Interviewer: The target is a DUF2218 domain-containing protein from Microbacteriaceae, possibly just one domain of it: MLALTATVRPTDSSLPLVLLRERLHRFEHVPVAPNRTMVLIQGVGRVLVRDEVTTLRLDAVARYEDMLDTIRAVITKEVAGSVLPESRDGLTLTWERPHTVPVELR

The starting binder is a nanobody, numbered sequentially along its chain: QVQLQESGGGLVQAGGSLRLSCAASGRTFGLIGMAWFRQTPGKEREFVAAIEWRTGKTLYADSVKGRLTISRGNAKNTVSLQMNVLKPDDTAVYYCAAVIREGLLAYVYWGQGTQVTVSS

The predicted pose of the binder on its target:
């Protein structure tokens, strides 16, 4: 199991962050807690979406590196979509390799 | 607890215009923004436009910039979508959304949708 973590932060208003969360629901998804949703990218992997009020934390897992790269590309595109990417206002996105994976993904 | 009513959809010829409206009622005291999404059969719902409630700041999908304009209406908790130079590709069900903060979480409430059909 390979993992990546994204942190998405608004530059100003939280509205774009909530709209991003809603756009991710275009994939198959199930709520696992009031602020946590498991997103299933069919044939690729899983993303745990954690709504932390002022940030959105996305923990992606996949079997192979190319699948994880696909998840990164999907998330990057959604963040950089027509609402966000050419605007320095909206959302910022950072990626890291996590030391630990949330229990919901293990 | 929050209800949304869209209006203004219909049939229009390419190059024409429509104005959609949506009013939110019920427990709206946490309203942080309103938005429009649209959906064609067989495709996922796509973002169109949003407006931040306190500031009036707007956000648009690239596909609609310059043709569609979101604005707050004169009535309480009302948003409008002015749609100009309509193309057949704009044919969709248009859904209104209200984003409401309740405590630490933000919720999105959806309308029933209004059909926009652009004929060639």
């Amino acid at each position: 199991m390979l993992a990546l973590t994204a942190t998405v932060r608004p530059t100003d208003s939280s509205l774009p962050l909530v709209l991003l969360r809603e756009r991710l629901h275009r994939f198959e998804h199930v709520p696992v807690a009031p602020n946590r949703t498991m997103v299933l990218i069919q044939g690729v992997g899983r993303v745990l979406v954690r709504d932390e009020v002022t940030t959105l934390r996305l923990d992606a897992v996949a079997r192979y590196e190319d699948m994880l790269d696909t998840i990164r590309a999907v998330i990057t595109k959604e963040v950089a979509g027509s609402v966000l990417p050419e605007s320095r206002d909206g959302l910022t996105l950072t990626w890291e390799r996590p030391h630990t994976v949330p229990v919901e993904l293990r | 607890q929050v209800q949304l009513q869209e209006s203004g959809g219909g049939l229009v010829q390419a190059g024409g215009s429509l104005r959609l409206s949506c009013a939110a009622s019920g427990r709206t005291f946490g309203l942080i923004g309103m938005a429009w999404f649209r959906q064609t059969p067989g495709k996922e719902r796509e973002f169109v436009a949003a407006i931040e409630w306190r500031t009036g700041k707007t956000l648009y999908a690239d596909s609609v910039k310059g043709r569609l304009t979101i604005s707050r209406g004169n009535a309480k908790n009302t948003v409008s979508l002015q749609m100009n130079v309509l193309k057949p590709d704009d044919t969709a069900v248009y859904y209104c959304a209200a984003v409401i903060r309740e405590g630490l979480l933000a919720y999105v409430y959806w309308g029933q949708g209004t059909q926009v059909t652009v004929s060639s």

Where does it sit?

Designer: Mainly on a target helix carrying Leu15, Val18, Leu19 and Glu22, and on nearby loops. All structures and outcomes here are computed, with no experimental confirmation.

Interviewer: Take G33M, E52K and V99A. The binder's Gly33 in CDR1 grazes target Leu15, Glu52 in CDR2 touches Ser13 and Leu15, and Val99 in CDR3 meets Leu15 and Val18. Is this candidate predicted to be stronger or weaker?

Designer: Much weaker. No reliable pose emerges, so contacts cannot identify the cause.

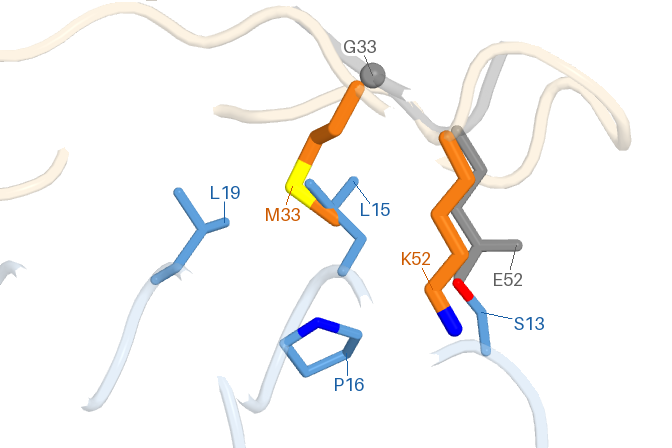
E52K and G33M overlaid on the earlier pose near Ser13 and Leu15, with old side chains gray, new ones orange and target residues blue. Here and below, any dashes link polar atoms that lie close in one sampled model; only those that persist from model to model count as bonds in the text.

Interviewer: I32E and A50L replace residues that brush target Ser14 and Leu15, and Leu15 and Leu19, respectively. Would this beat the starting design?

Designer: Probably not; it is predicted to fall far short, again without a trustworthy pose. Charge or bulk beside those leucines may be unwelcome.

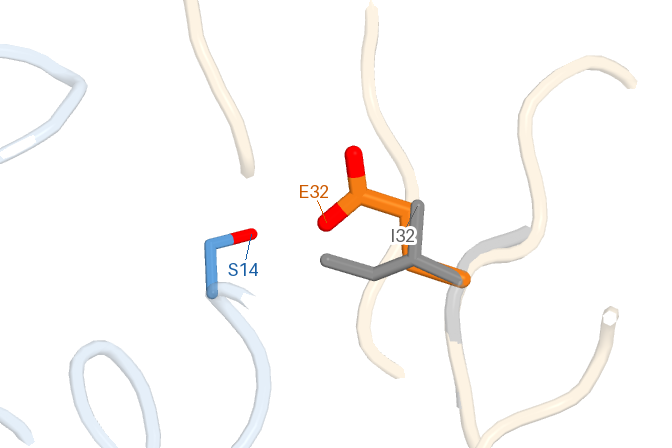
I32E overlaid on the earlier pose near target Ser14.

Interviewer: In CDR2, Lys57 forms salt bridges with target Asp12 and Asp89, while Thr58 has no steady partner. CDR3's Tyr107 grazes Arg21. Predicted gain, loss or no change from K57R, T58W and Y107E?

Designer: Gain, making this the running best. Arg57 keeps the Asp12 bridge, Trp58 rests against target Pro85, and Glu107 makes no lasting contact. The added ring may help, but no mutation is isolated.

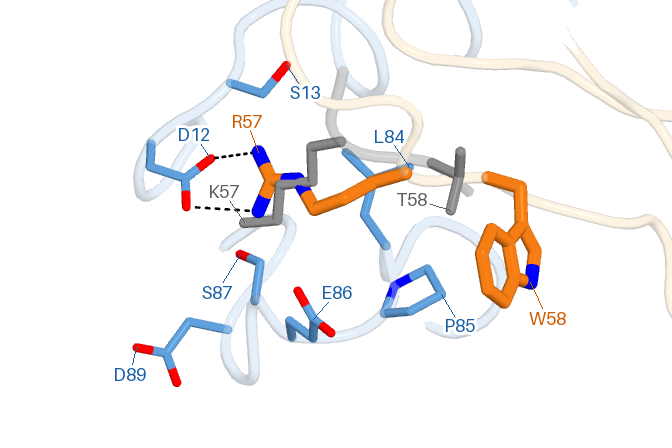
K57R and T58W near target Asp12, Pro85 and Asp89.

Interviewer: Ile32 only skims target Ser14 and Leu15, and Val108 in CDR3 lies against Glu22. Claim: I32L with V108I improves predicted binding. Agree?

Designer: Agree, and both carry forward. Leu32 settles against target Ser14 and Ile108 reaches Val18 too, plausibly burying more nonpolar surface. Binder Arg57 now hydrogen-bonds to target Glu86's backbone.

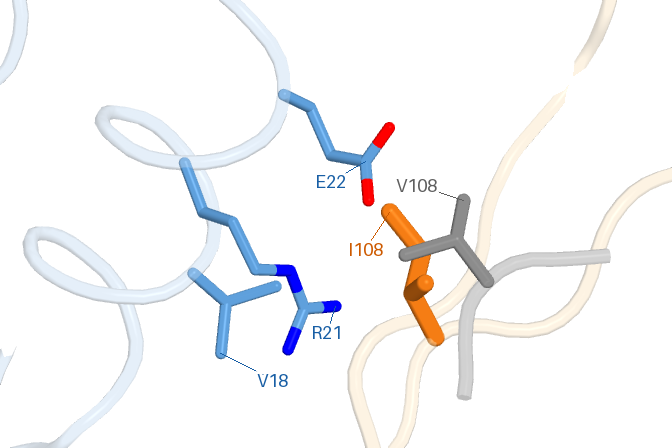
V108I beside target Val18, Arg21 and Glu22.

Interviewer: L32F, R57I and I108L alter those same three contacts. Does the prediction come out stronger or weaker?

Designer: Far weaker, with a shifted pose. Phe32 adds target Leu15, but Leu108 loses Val18 and Ile57 has no stable partner. Losing arginine's hydrogen bond may contribute.

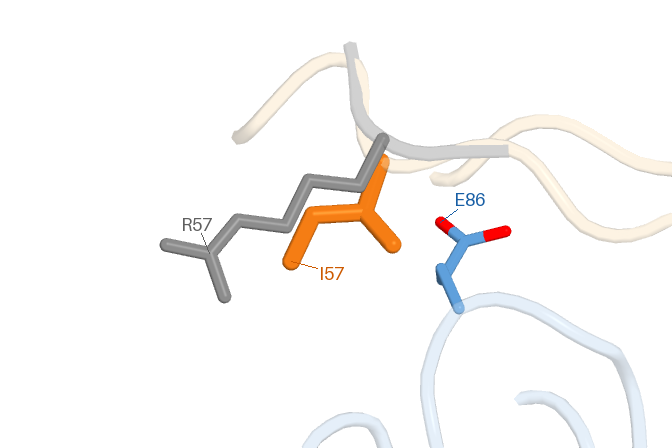
R57I near target Glu86, with the old binder overlaid on the new pose.

Interviewer: Now E52P, L59V and A106R. Binder Glu52 touches target Leu15 and Leu84, Leu59 covers Gly81 through Leu84, and Ala106 brushes Ser14 and Val18. Would this outdo the running best?

Designer: Probably not; a large drop is predicted. Arg106 gains backbone hydrogen bonds and a salt bridge to target Asp51, but Val59 retains only Leu84 and Pro52 only Leu15. Lost packing may outweigh the polar gains.

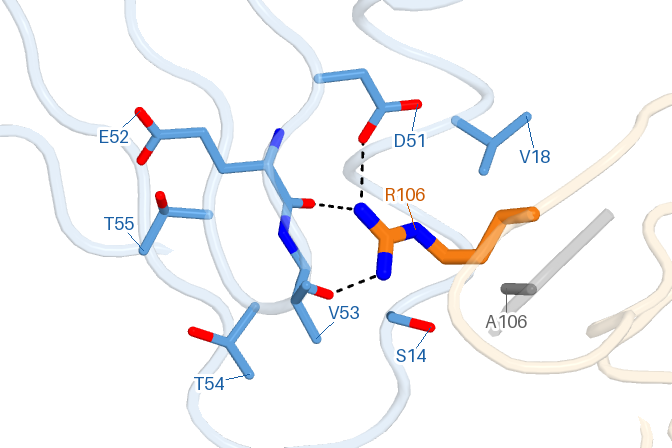
A106R near target Val18, Asp51 and Val53.

Interviewer: G33E and A106P change light contacts with target Leu15, and with Ser14 and Val18, respectively. Gain, loss or no change?

Designer: A large predicted loss. Glu33 hydrogen-bonds to target Ser13 and Leu15's backbone, and Pro106 meets Val18, but in a different pose. Perhaps the previous arrangement has no room for a side chain at 33.

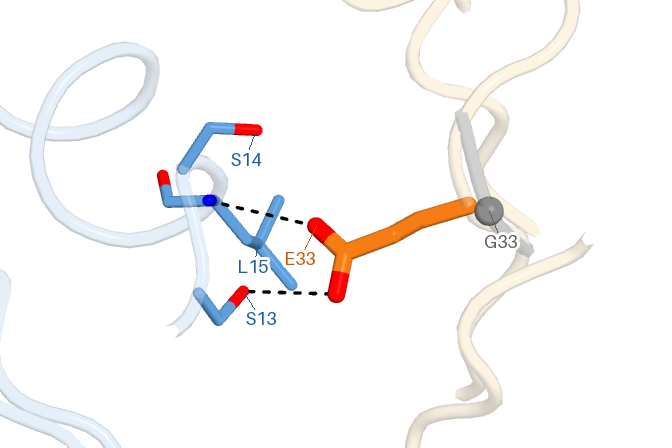
G33E near target Ser13 and Leu15, with the old binder overlaid on the new pose.

Interviewer: Consider G33I and L59I, with Gly33 beside target Leu15 and Leu59 spanning Gly81 through Leu84. Claim: this binds better. Agree?

Designer: Disagree; it is predicted to bind much worse. Ile33 contacts target Leu15, but the pose moves and Ile59 makes only glancing contacts. Branching next to the backbone may fit poorly at 59, as with valine.

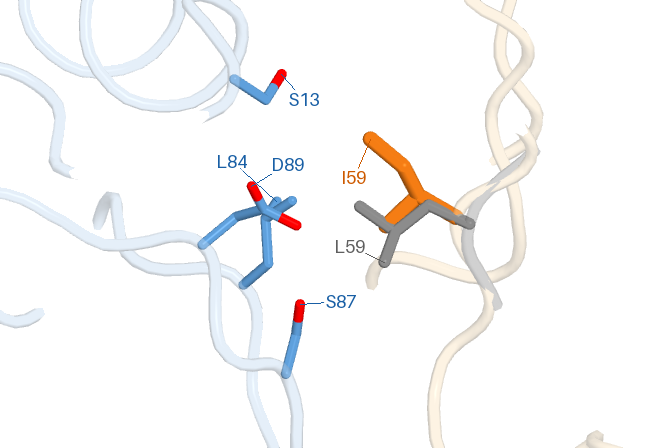
L59I near target Leu84 and Ser87, with the old binder overlaid on the new pose.

Interviewer: In CDR3, Val99 touches target Leu15 and Val18, and Leu105 touches Val53. Do V99A and L105M give a stronger or weaker binder?

Designer: A weaker one, by prediction. Met105 keeps target Val53, but Ala99 loses Leu15, suggesting alanine is too short to bridge both helix residues.

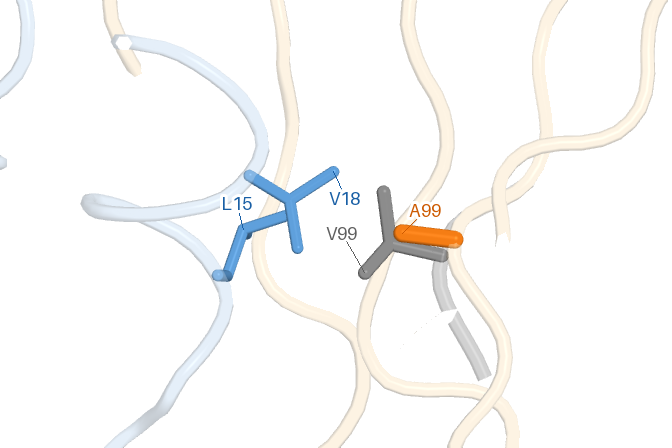
V99A beside target Leu15 and Val18.

Interviewer: CDR1's Ala35 just reaches target Leu19, and Ile108 lies on Val18 and Glu22. If built, would an A35L and I108F variant beat the running best?

Designer: Probably not; it is modelled as far weaker. Leu35 engages target Leu19 and Phe108 keeps both partners, but binder Ala50 loses Leu19 and Phe47 loses Arg23. The bulk may push the surfaces apart.

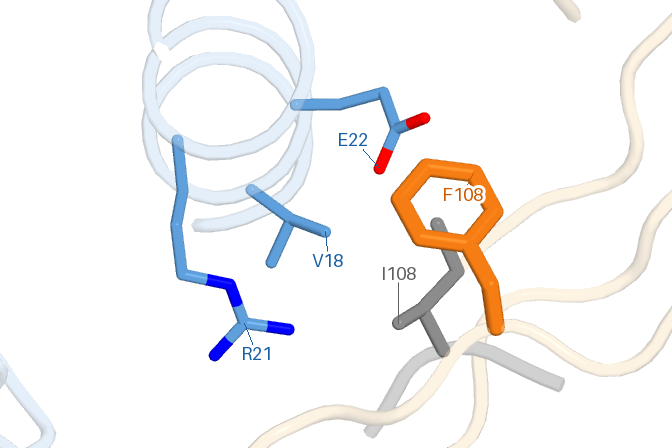
I108F beside target Val18, Arg21 and Glu22.

Interviewer: Leu32 touches target Ser14, CDR2's Arg54 pairs with Asp89, and Trp58 skims Leu84 and Pro85. What is predicted for L32W, R54N and W58F: gain, loss or no change?

Designer: A large loss, with no dependable pose. Crowding at 32 or the missing salt bridge could be responsible.

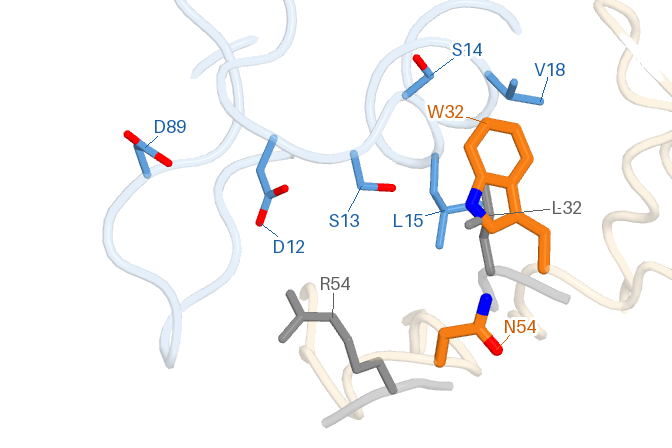
L32W and R54N near target Ser14, Leu15 and Asp89.

Interviewer: Take E52Y, R57I and I108L. Binder Glu52 contacts target Leu15 and Leu84, Arg57 meets Glu86 and Ser87, and Ile108 meets Val18 and Glu22. Claim: predicted binding improves. Agree?

Designer: Disagree; it worsens. Tyr52 adds packing and a hydrogen bond to target Ser82's backbone, and Leu108 keeps its partners. Ile57 touches only Leu84, so the missing polar link is again a suspect.

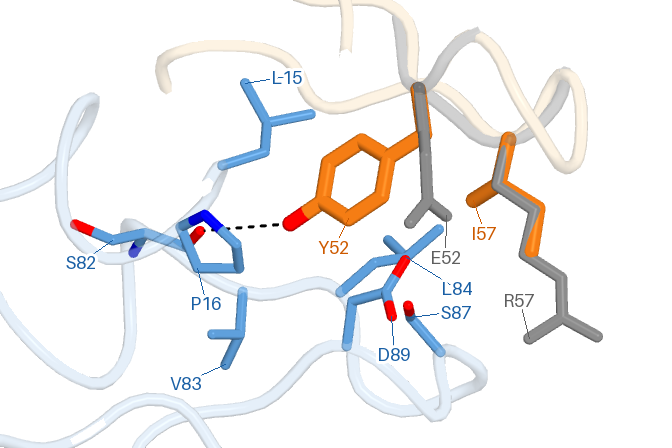
E52Y and R57I near target Leu15, Ser82 and Leu84.

Interviewer: Trp58 lightly touches target Leu84 and Pro85, while Leu59 covers Gly81 through Leu84. Stronger or weaker with W58H and L59M?

Designer: Much weaker in the prediction. His58 only grazes target Leu84, and Met59 turns toward Leu15 and Leu19. Abandoning leucine's patch is probably costly.

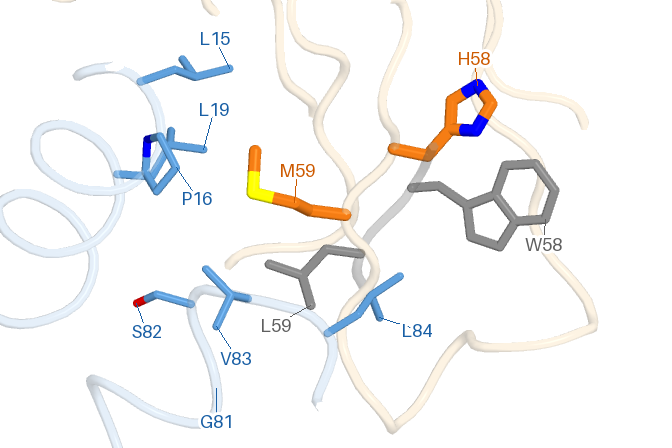
L59M and W58H near target Leu15, Leu19 and Leu84.

Interviewer: L32S and V99M replace the residues against target Ser14, and against Leu15 and Val18. Would they surpass the running best?

Designer: Probably not; the predicted deficit is large and no pose is convincing. Serine may cover too little, or methionine may crowd the helix.

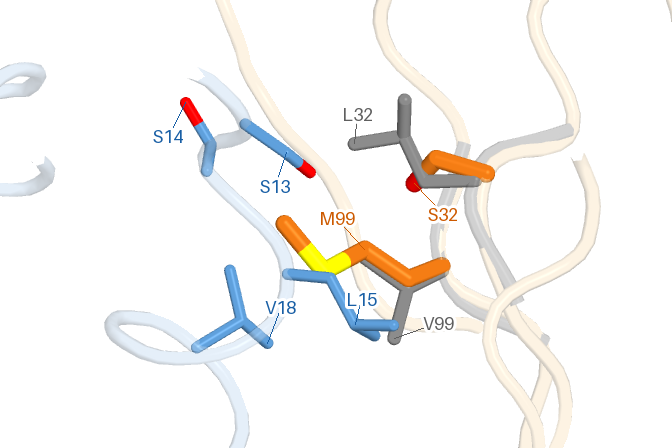
V99M and L32S overlaid on the earlier pose near target Ser14, Leu15 and Val18.

Interviewer: Leu59 occupies that Gly81 to Leu84 patch, and CDR3's Leu104 brushes target Val53. Gain, loss or no change from L59W and L104Y?

Designer: A large computed loss. Tyr104 leans on target Val53, but the pose shifts and Trp59 lands on Leu15, Pro16 and Val83. Leucine's shape seems to matter more than added size.

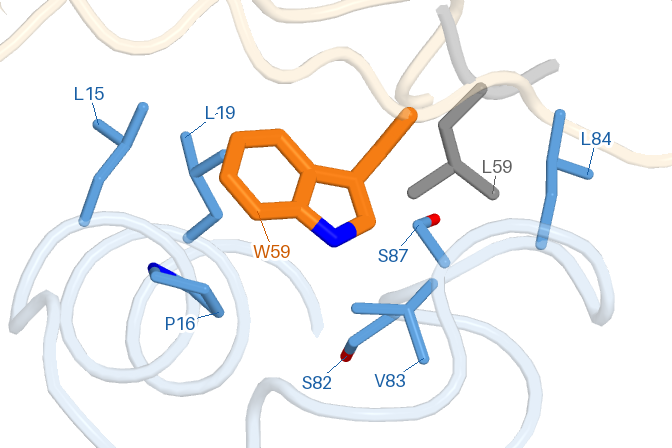
L59W near target Leu15, Pro16 and Val83.

Interviewer: Binder Glu52 touches target Leu15 and Leu84 and sits near Asp89; Leu105 contacts Val53. Claim: E52A with L105F binds better. Agree?

Designer: Agree, it is predicted to, and becomes the running best. Ala52 makes only faint contacts and Phe105 stays on target Val53. Removing repulsion from Asp89 may help, as may the ring. Other replacements at 52 also remove the acid yet appear in weaker candidates, so small size or the accompanying mutations may matter.

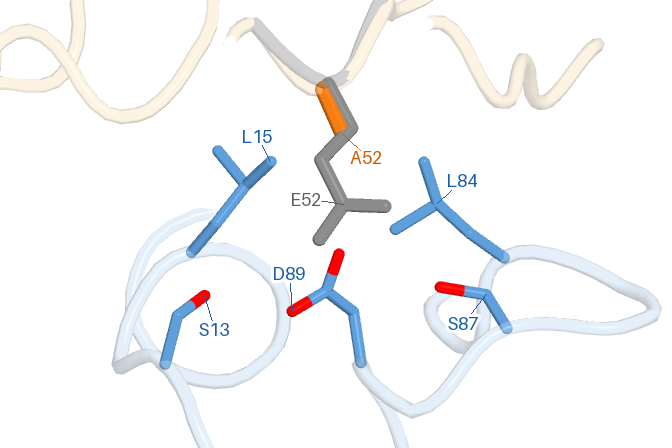
E52A near target Leu15, Leu84 and Asp89.

Interviewer: Arg57 now forms a salt bridge with target Glu86 and hydrogen-bonds to Pro85's backbone. Leu104 grazes Val53 and Thr54. Stronger or weaker with R57K and L104A?

Designer: Neither; predicted binding is about equal, so the running best stays. Lys57 keeps the bridge without the backbone bond, and Ala104 remains peripheral. Either positive side chain seems adequate.

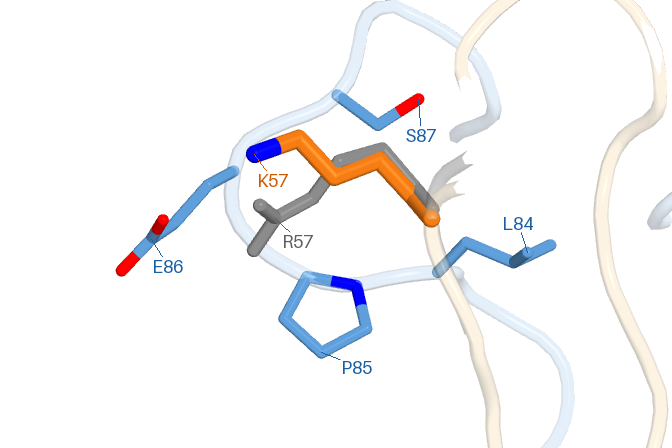
R57K near target Pro85, Glu86 and Ser87.

Interviewer: Leu32 rests on target Ser14 and Phe105 on Val53. Would L32I with F105R beat the running best?

Designer: Probably not; they are predicted to be about even, and neither mutation is kept. Ile32 adds target Leu15, while Arg105 retains Val53 and pairs with Asp51. Arginine's long stem may substitute for the ring.

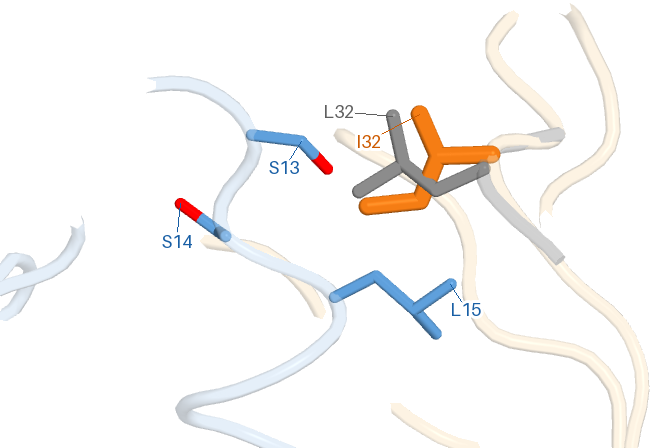
L32I beside target Ser13, Ser14 and Leu15.

Interviewer: Which design is best overall?

Designer: The one combining I32L, E52A, K57R, T58W, L105F, Y107E and V108I, predicted to bind far better than the start, with a confidently modelled interface: QVQLQESGGGLVQAGGSLRLSCAASGRTFGLLGMAWFRQTPGKEREFVAAIAWRTGRWLYADSVKGRLTISRGNAKNTVSLQMNVLKPDDTAVYYCAAVIREGLFAEIYWGQGTQVTVSS

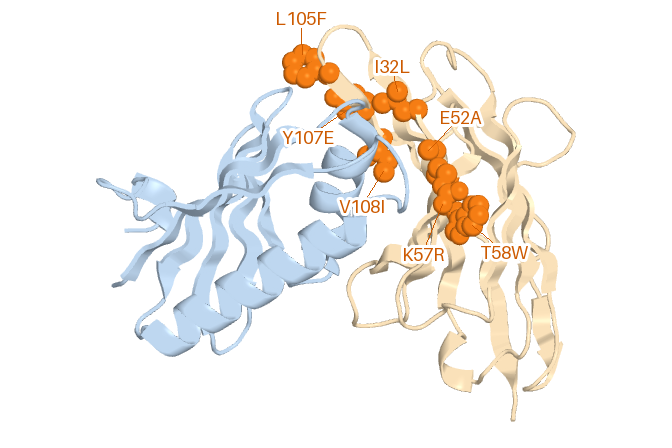
The final complex, with the target pale blue, the binder pale orange and side chains differing from the start as orange spheres.

Interviewer: What does this target want from a binder?

Designer: The predictions favor modest nonpolar side chains along its helix: leucine or isoleucine at binder position 32 by Ser14, Val99 against Leu15 and Val18, Ala50 against Leu19, and Ile108 across Val18 and Glu22. The binder's framework residues Phe37, Glu44, Phe47 and Trp110 extend that coverage.

They also favor binder Leu59 on target Gly81 through Leu84, a positive residue at 57 near Glu86, alanine at 52, and phenylalanine or arginine at 105 against Val53. They argue against enlarging binder Gly33 or Ala35, replacing Leu59, resizing Val99, or putting an aromatic ring at 32, though these mutations always come with others. Extra contacts tend not to pay when they displace existing packing.